Engineer: The target is an ArsR family transcriptional regulator from the Bacillus cereus group.

Target sequence: MSKNFNINLDKYEQSADILSVLGNSTRLYVVHMLINKGPLNVSELWKTMELPQSTVSQHLLKLKMFKLVSWERKANEIYYRVDDPTVIKVIKTLEL

Starting minibinder: NPPTAAFAYMFDLQIELLDLLMEDPKAKEKMKELLEKIKNGEFTEKDAEALKELAKKAGRDPDEFEDVWKDMTKEEKVQWAETLSSVLN

In silico complex, binder last:
Amino acid sequence: MSKNFNINLDKYEQSADILSVLGNSTRLYVVHMLINKGPLNVSELWKTMELPQSTVSQHLLKLKMFKLVSWERKANEIYYRVDDPTVIKVIKTLEL
Amino acid sequence: NPPTAAFAYMFDLQIELLDLLMEDPKAKEKMKELLEKIKNGEFTEKDAEALKELAKKAGRDPDEFEDVWKDMTKEEKVQWAETLSSVLN
Repeated sequence: MSKNFNINLDKYEQSADILSVLGNSTRLYVVHMLINKGPLNVSELWKTMELPQSTVSQHLLKLKMFKLVSWERKANEIYYRVDDPTVIKVIKTLEL
Repeated sequence: NPPTAAFAYMFDLQIELLDLLMEDPKAKEKMKELLEKIKNGEFTEKDAEALKELAKKAGRDPDEFEDVWKDMTKEEKVQWAETLSSVLN
């Protein structure tokens, strides 16, 4: 038996996305690393994290897709960073 | 162990492609089609030209892209395609 629900949840969508994407150990590690040591290019990130390249790459791409990671091109390389104050506050609150 | 320069270049291209693909549904559908052909081994020279045009739209020099792509092994191309596919679905 279902009920007809008319509530509009749009205002929660962005925050739910942030939490969903951060709810993965590897993505949390990537974000934490970029906050503390960024900006980094992808080669520096792969070397620093000591994880398989494909693993770091997949998670970094997802973080970019959900706009948790920003990027800037410098010459022939892209440098990645975390700028979102909400994301930074969430990570700080976790006391990692 | 750091990646090859080619692999780093191609990963950075995925970042640039995502911005293009999220704003252009036709480009997104074309990219999904190309990625499947790379993974299935059905990728032709005509498909390579289409991929080069998408790389150009994403801001890359098409001649530079072509050189990098030709230097990649089949296994590296499949891995590249799998990575981008994982976030487009």

Analyst: All structures here are computer models, and their effects on binding are predicted, not measured.

Engineer: What does A8W+F11N+I15F do to the binder?

Analyst: It makes a far poorer predicted binder than the starting design, our reference. In that design, Ala8 touches the target's Trp46, Phe11 lies against its Val42, Trp46, Ser57, Leu60 and Leu61, and Ile15 meets its Leu61, Lys64, Trp71, Ile78 and Tyr80. The mutant cannot be placed reliably. Polar asparagine on a greasy patch could be responsible, as could crowding by the new rings.

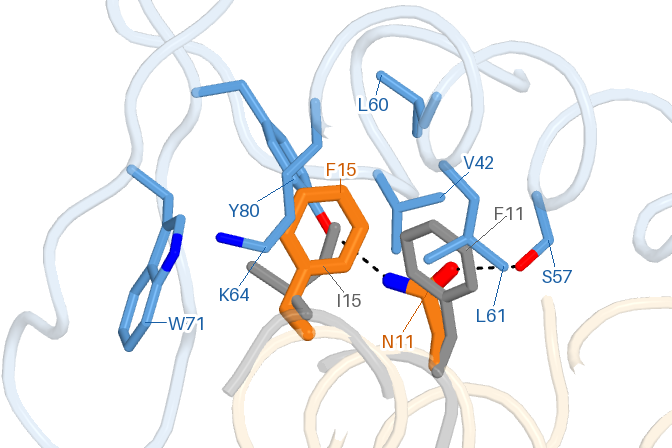
I15F and F11N near the target's Val42, Leu61 and Trp71, with old side chains gray, new ones orange and target residues blue. In every panel, a dashed line is a polar contact in that particular model; the text counts only contacts that most of the models share.

Engineer: And A8Y+D12L?

Analyst: This too is a much poorer predicted binder, with no dependable docking. The binder's Asp12 rests on the target's Ile78 and hydrogen-bonds to its Tyr80, a bond leucine's side chain cannot make. Tyrosine may also be too large to replace Ala8.

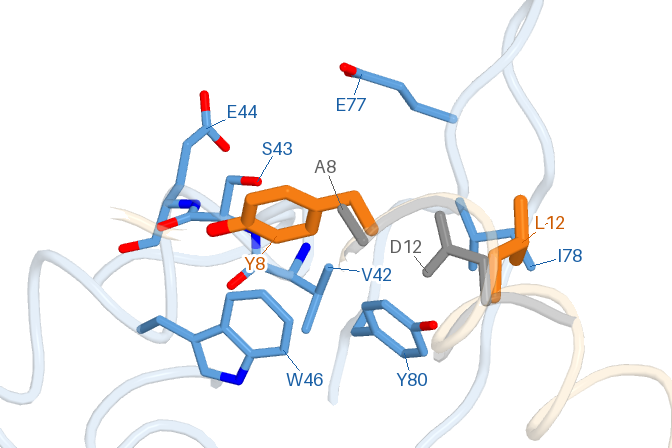
A8Y and D12L, overlaid on the reference pose, near the target's Trp46, Ile78 and Tyr80.

Engineer: What about M22Q alone?

Analyst: Predicted binding is about the same, so the reference stands. The binder's Met22, on helix 1, only grazes the target's Met65, and glutamine does likewise.

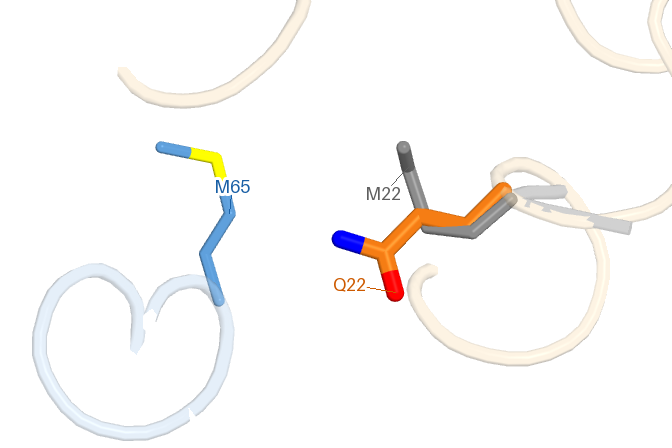
M22Q beside the target's Met65.

Engineer: How does L18V+R60K fare?

Analyst: It is a poorer predicted binder. The binder's Leu18 spans the target's Leu61, Lys64 and Met65, whereas the shorter valine reaches only Met65. In a binder loop, Lys60 keeps a positive charge near the target's Arg73, just as Arg60 does. The lost packing seems the likelier cause, though the edits aren't separated.

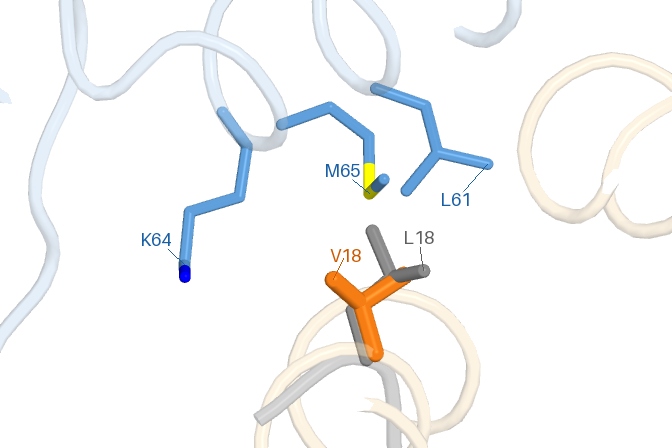
L18V beside the target's Leu61, Lys64 and Met65.

Engineer: Suppose the edit is L18R.

Analyst: Then we have a far poorer predicted binder. Leucine's snug contacts give way to a model with no trustworthy placement. Arginine presumably suffers from bringing a positive charge onto a nonpolar patch next to the target's Lys64.

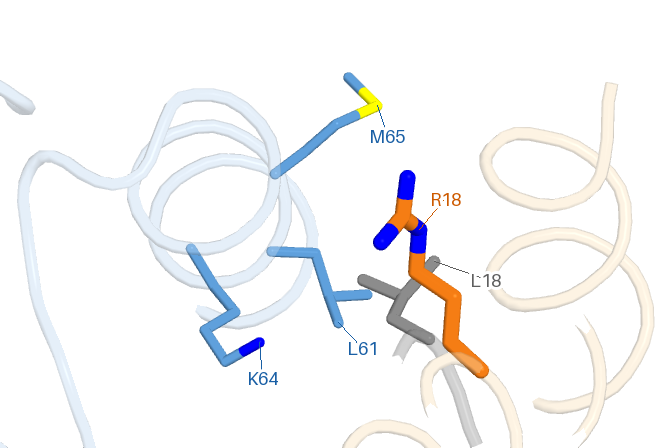
L18R near the target's Leu61, Lys64 and Met65.

Engineer: What comes of E16M+K28M?

Analyst: A better predicted binder, which becomes the reference. The binder's Glu16 touches the target's Trp71 and Ile78 and forms a salt bridge with its Arg73; Met16 keeps only Trp71. Position 28, on binder helix 2, has no lasting target contact either way, and the binder's Val87 loses the target's Met65. Methionine may suit the tryptophan ring better than a charge does, but the contacts don't explain the gain.

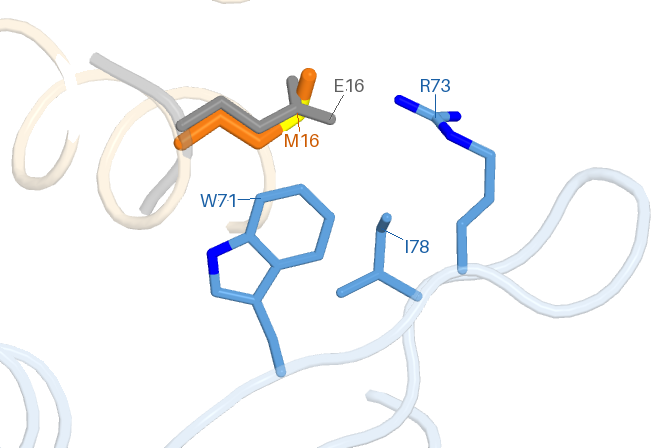
E16M near the target's Trp71, Arg73 and Ile78.

Engineer: How about P3S+D12K+L88P?

Analyst: That mutant is a much poorer predicted binder, and its position is uncertain. In the reference, the binder's Pro3 sits on the target's Ser43 and Trp46, Asp12 bonds to the target's Tyr80, and Leu88 skims the target's Met65. Lysine reverses the charge at 12, while proline may distort the end of binder helix 5.

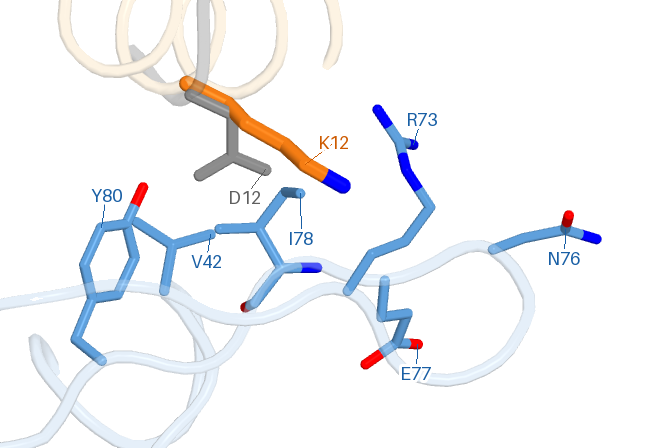
D12K, overlaid on the reference pose, near the target's Arg73, Ile78 and Tyr80.

Engineer: And P3S+F7A+F11L?

Analyst: It is an essentially equal predicted binder and isn't kept. Ser3 gives up proline's contacts, Ala7 holds the target's Trp46 but not its Gln53, and Leu11 retains the target's Val42, Trp46, Ser57 and Leu61 while losing Leu60 and Tyr80. The binder's Ile15 picks up that Leu60, perhaps compensating. Rings at 7 and 11 appear dispensable, at least in this combination.

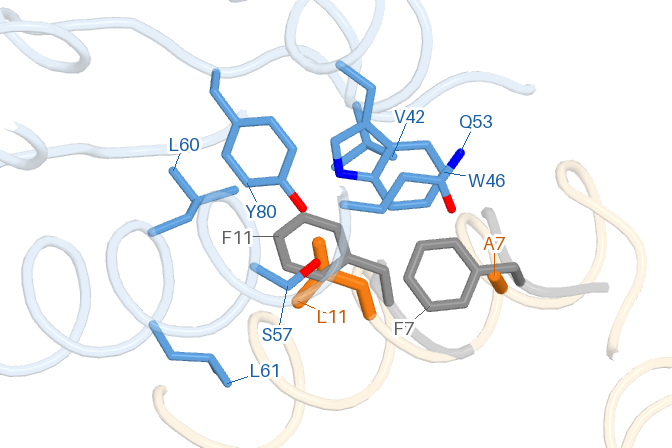
F11L and F7A near the target's Val42, Trp46, Gln53 and Leu61.

Engineer: What happens with L18F?

Analyst: The result is a far poorer predicted binder. Phenylalanine touches the target's Met65 but loses leucine's contacts with Leu61 and Lys64, and the binder's Val87 comes away from the target's Lys62. Being hydrophobic seems insufficient here, probably because a rigid ring has the wrong shape.

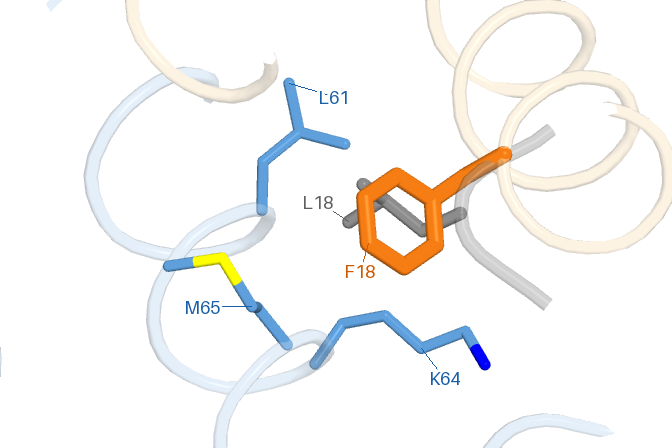
L18F beside the target's Leu61, Lys64 and Met65.

Engineer: Where does I15M leave us?

Analyst: With a better predicted binder and a new reference. Like isoleucine, Met15 lies against the target's Leu61, Lys64 and Tyr80, but it trades Trp71 for Leu60. The binder's Val87 also regains the target's Met65. A flexible, unbranched chain plausibly reaches farther into this hydrophobic patch.

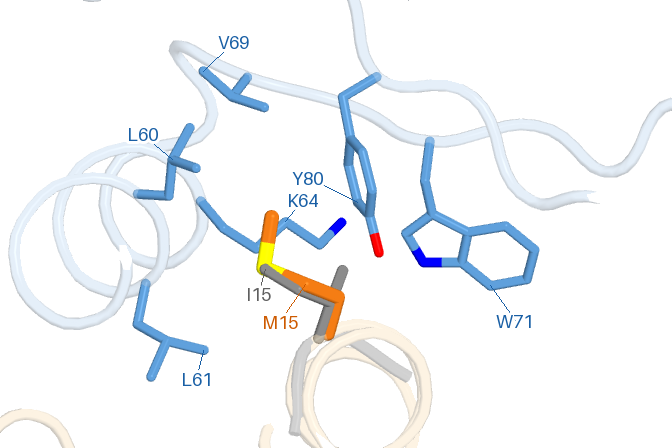
I15M among the target's Leu60, Leu61, Lys64, Trp71 and Tyr80.

Engineer: What about F7D+L18I+M22Q?

Analyst: Together they give a better predicted binder, and all three carry forward. Asp7 keeps the target's Trp46 and releases its Gln53, which the binder's Pro3 now touches. Ile18 preserves leucine's contacts with the target's Leu61, Lys64 and Met65. Where Met22 simply leans on that Met65, Gln22 hydrogen-bonds to its backbone and to the target's Lys67. Those bonds may help, but M22Q alone changed little earlier, so no single edit earns the credit.

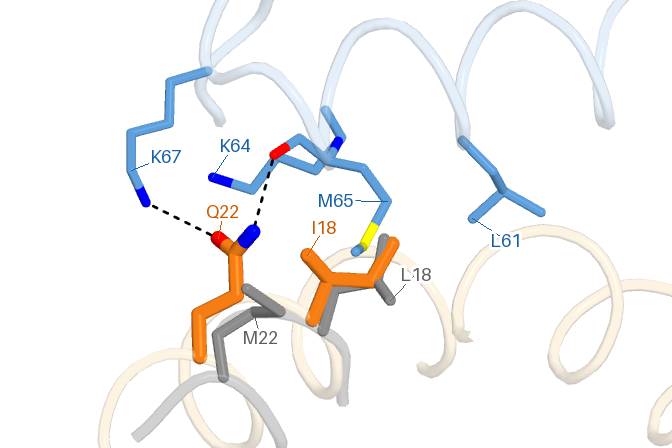
L18I and M22Q near the target's Leu61, Lys64, Met65 and Lys67.

Engineer: How does A8G+D12E+V87L compare?

Analyst: It is a poorer predicted binder. Gly8 merely brushes the target's Val42 and Trp46, and glycine tends to loosen a helix. Glu12 touches the target's Val42 and Ile78 but lacks aspartate's bond to Tyr80. Leu87 adds the target's Lys62 to valine's Leu61 and Met65, while the binder's Met15 loses Leu60. The losses may outweigh the extra packing.

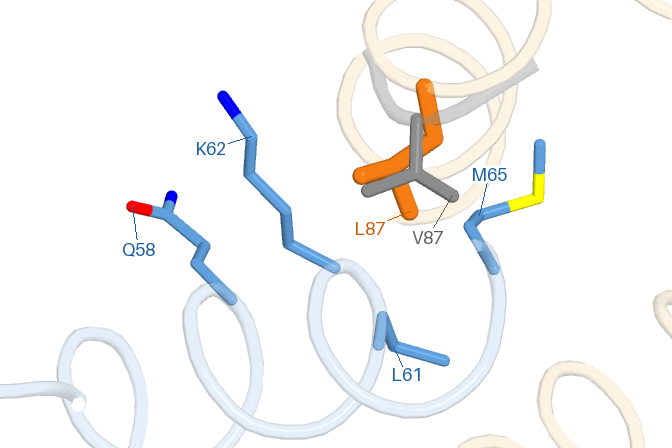
V87L near the target's Leu61, Lys62 and Met65.

Engineer: And P3I+A8R+D19E?

Analyst: Again a poorer predicted binder. Ile3 keeps proline's contacts with the target's Trp46 and Gln53. Arg8 extends beyond Trp46 to the target's Val42 and Ser43, hydrogen-bonding to the serine. Glu19 retains aspartate's salt bridge to the target's Lys64 and bond to its Trp71, and now packs against that ring. The binder's Gln22 gains packing on the target's Met65 but loses its bond to Lys67. With so much retained or added, the contacts offer no clear explanation.

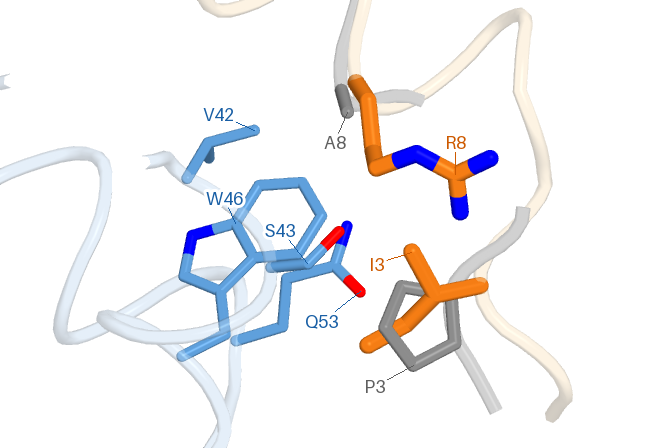
A8R and P3I near the target's Val42, Ser43, Trp46 and Gln53.

Engineer: What does A8L+Q22Y give?

Analyst: A much poorer predicted binder. Leu8 touches the target's Val42 and Ser43 as well as Trp46, but may crowd a spot that alanine fits. Tyr22 rests on the target's Met65 without either of glutamine's hydrogen bonds, and the binder's Leu88 slips off Met65.

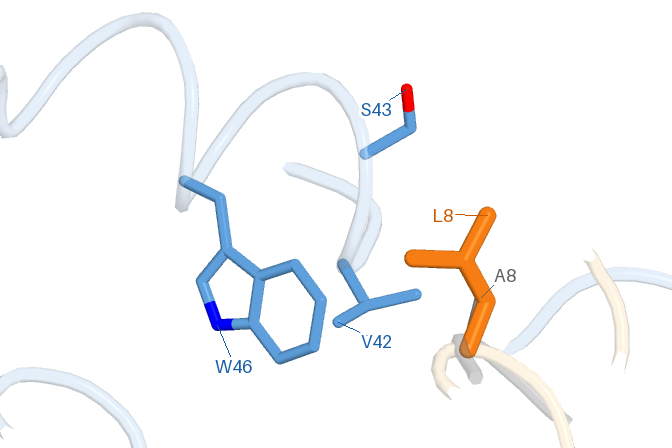
A8L beside the target's Val42, Ser43 and Trp46.

Engineer: How about I18Y+Q22F+G59Q?

Analyst: This mutant is also a far poorer predicted binder. Tyr18 keeps the target's Lys64 and Met65 but loses Leu61, and Phe22 replaces glutamine's bonds with no stable contact. Gln59 preserves glycine's backbone bond to the target's Arg73. Some contacts form elsewhere, but the binder's Phe11 leaves the target's Leu61, and its Val87 and Leu88 leave Met65. As with L18F, a ring at 18 may disturb the surrounding fit.

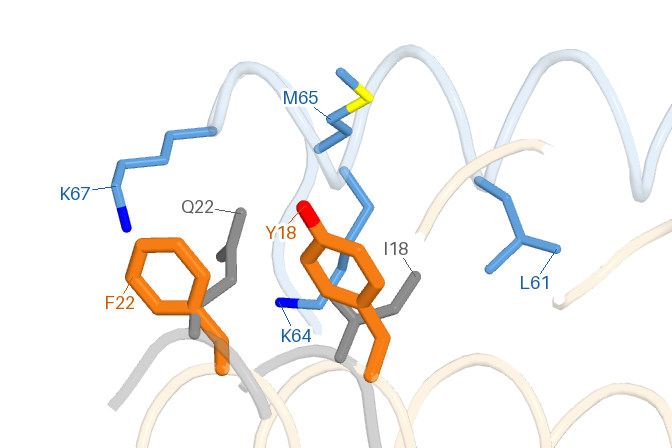
I18Y and Q22F near the target's Leu61, Lys64, Met65 and Lys67.

Engineer: And D12E by itself?

Analyst: It makes a poorer predicted binder. Glutamate still touches the target's Ile78 but misses the bond to Tyr80. The binder's Val87 gains the target's Lys62, while Met15 loses the target's Leu60 and Gly59 loses its bond to the target's Arg73. The charge is unchanged, so aspartate's shorter reach probably matters.

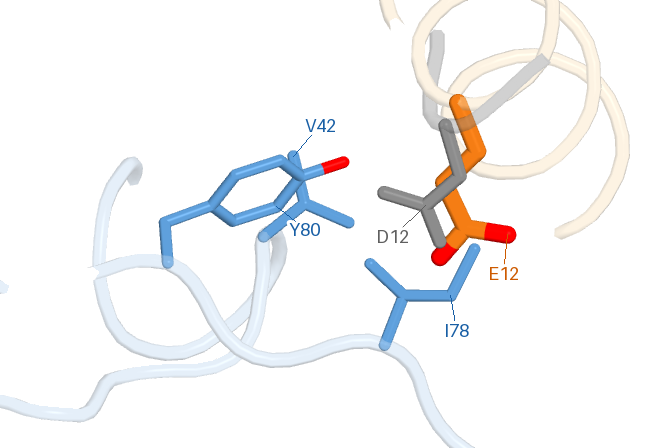
D12E near the target's Val42, Ile78 and Tyr80.

Engineer: Which design is best overall?

Analyst: The one carrying F7D+I15M+E16M+L18I+M22Q+K28M. It is a far better predicted binder than the start, with a confidently modelled interface.

Final sequence: NPPTAADAYMFDLQMMLIDLLQEDPKAMEKMKELLEKIKNGEFTEKDAEALKELAKKAGRDPDEFEDVWKDMTKEEKVQWAETLSSVLN

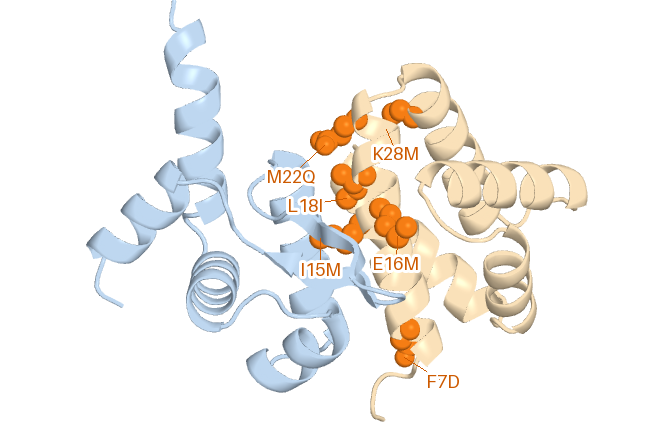
The final complex, with the target pale blue, the binder pale orange and side chains that differ from the start as orange spheres.

Engineer: What does this target want from a binder?

Analyst: The predictions favor a helix that lays hydrophobic side chains along the target's Val42, Trp46, Leu60, Leu61 and Met65. On the binder, that means phenylalanine or possibly leucine at 11, flexible methionine at 15, and leucine or isoleucine at 18, with Val87 and Leu88 adding support at the target's Met65. Methionine at 16 suits the target's Trp71 and Ile78, though it was only tried alongside K28M.

The favored polar contacts are the binder's Asp12 to the target's Tyr80, Asp19 to its Lys64 and Trp71, and Gln22 to its Met65 backbone and Lys67. Binder position 7 tolerates smaller side chains.

The predictions argue most clearly against a ring or positive charge at 18 and against replacing Asp12, even with glutamate. Replacing Ala8, putting a ring at 22, or using valine at 18 or asparagine at 11 also looks unfavorable, though each was seen only with other edits.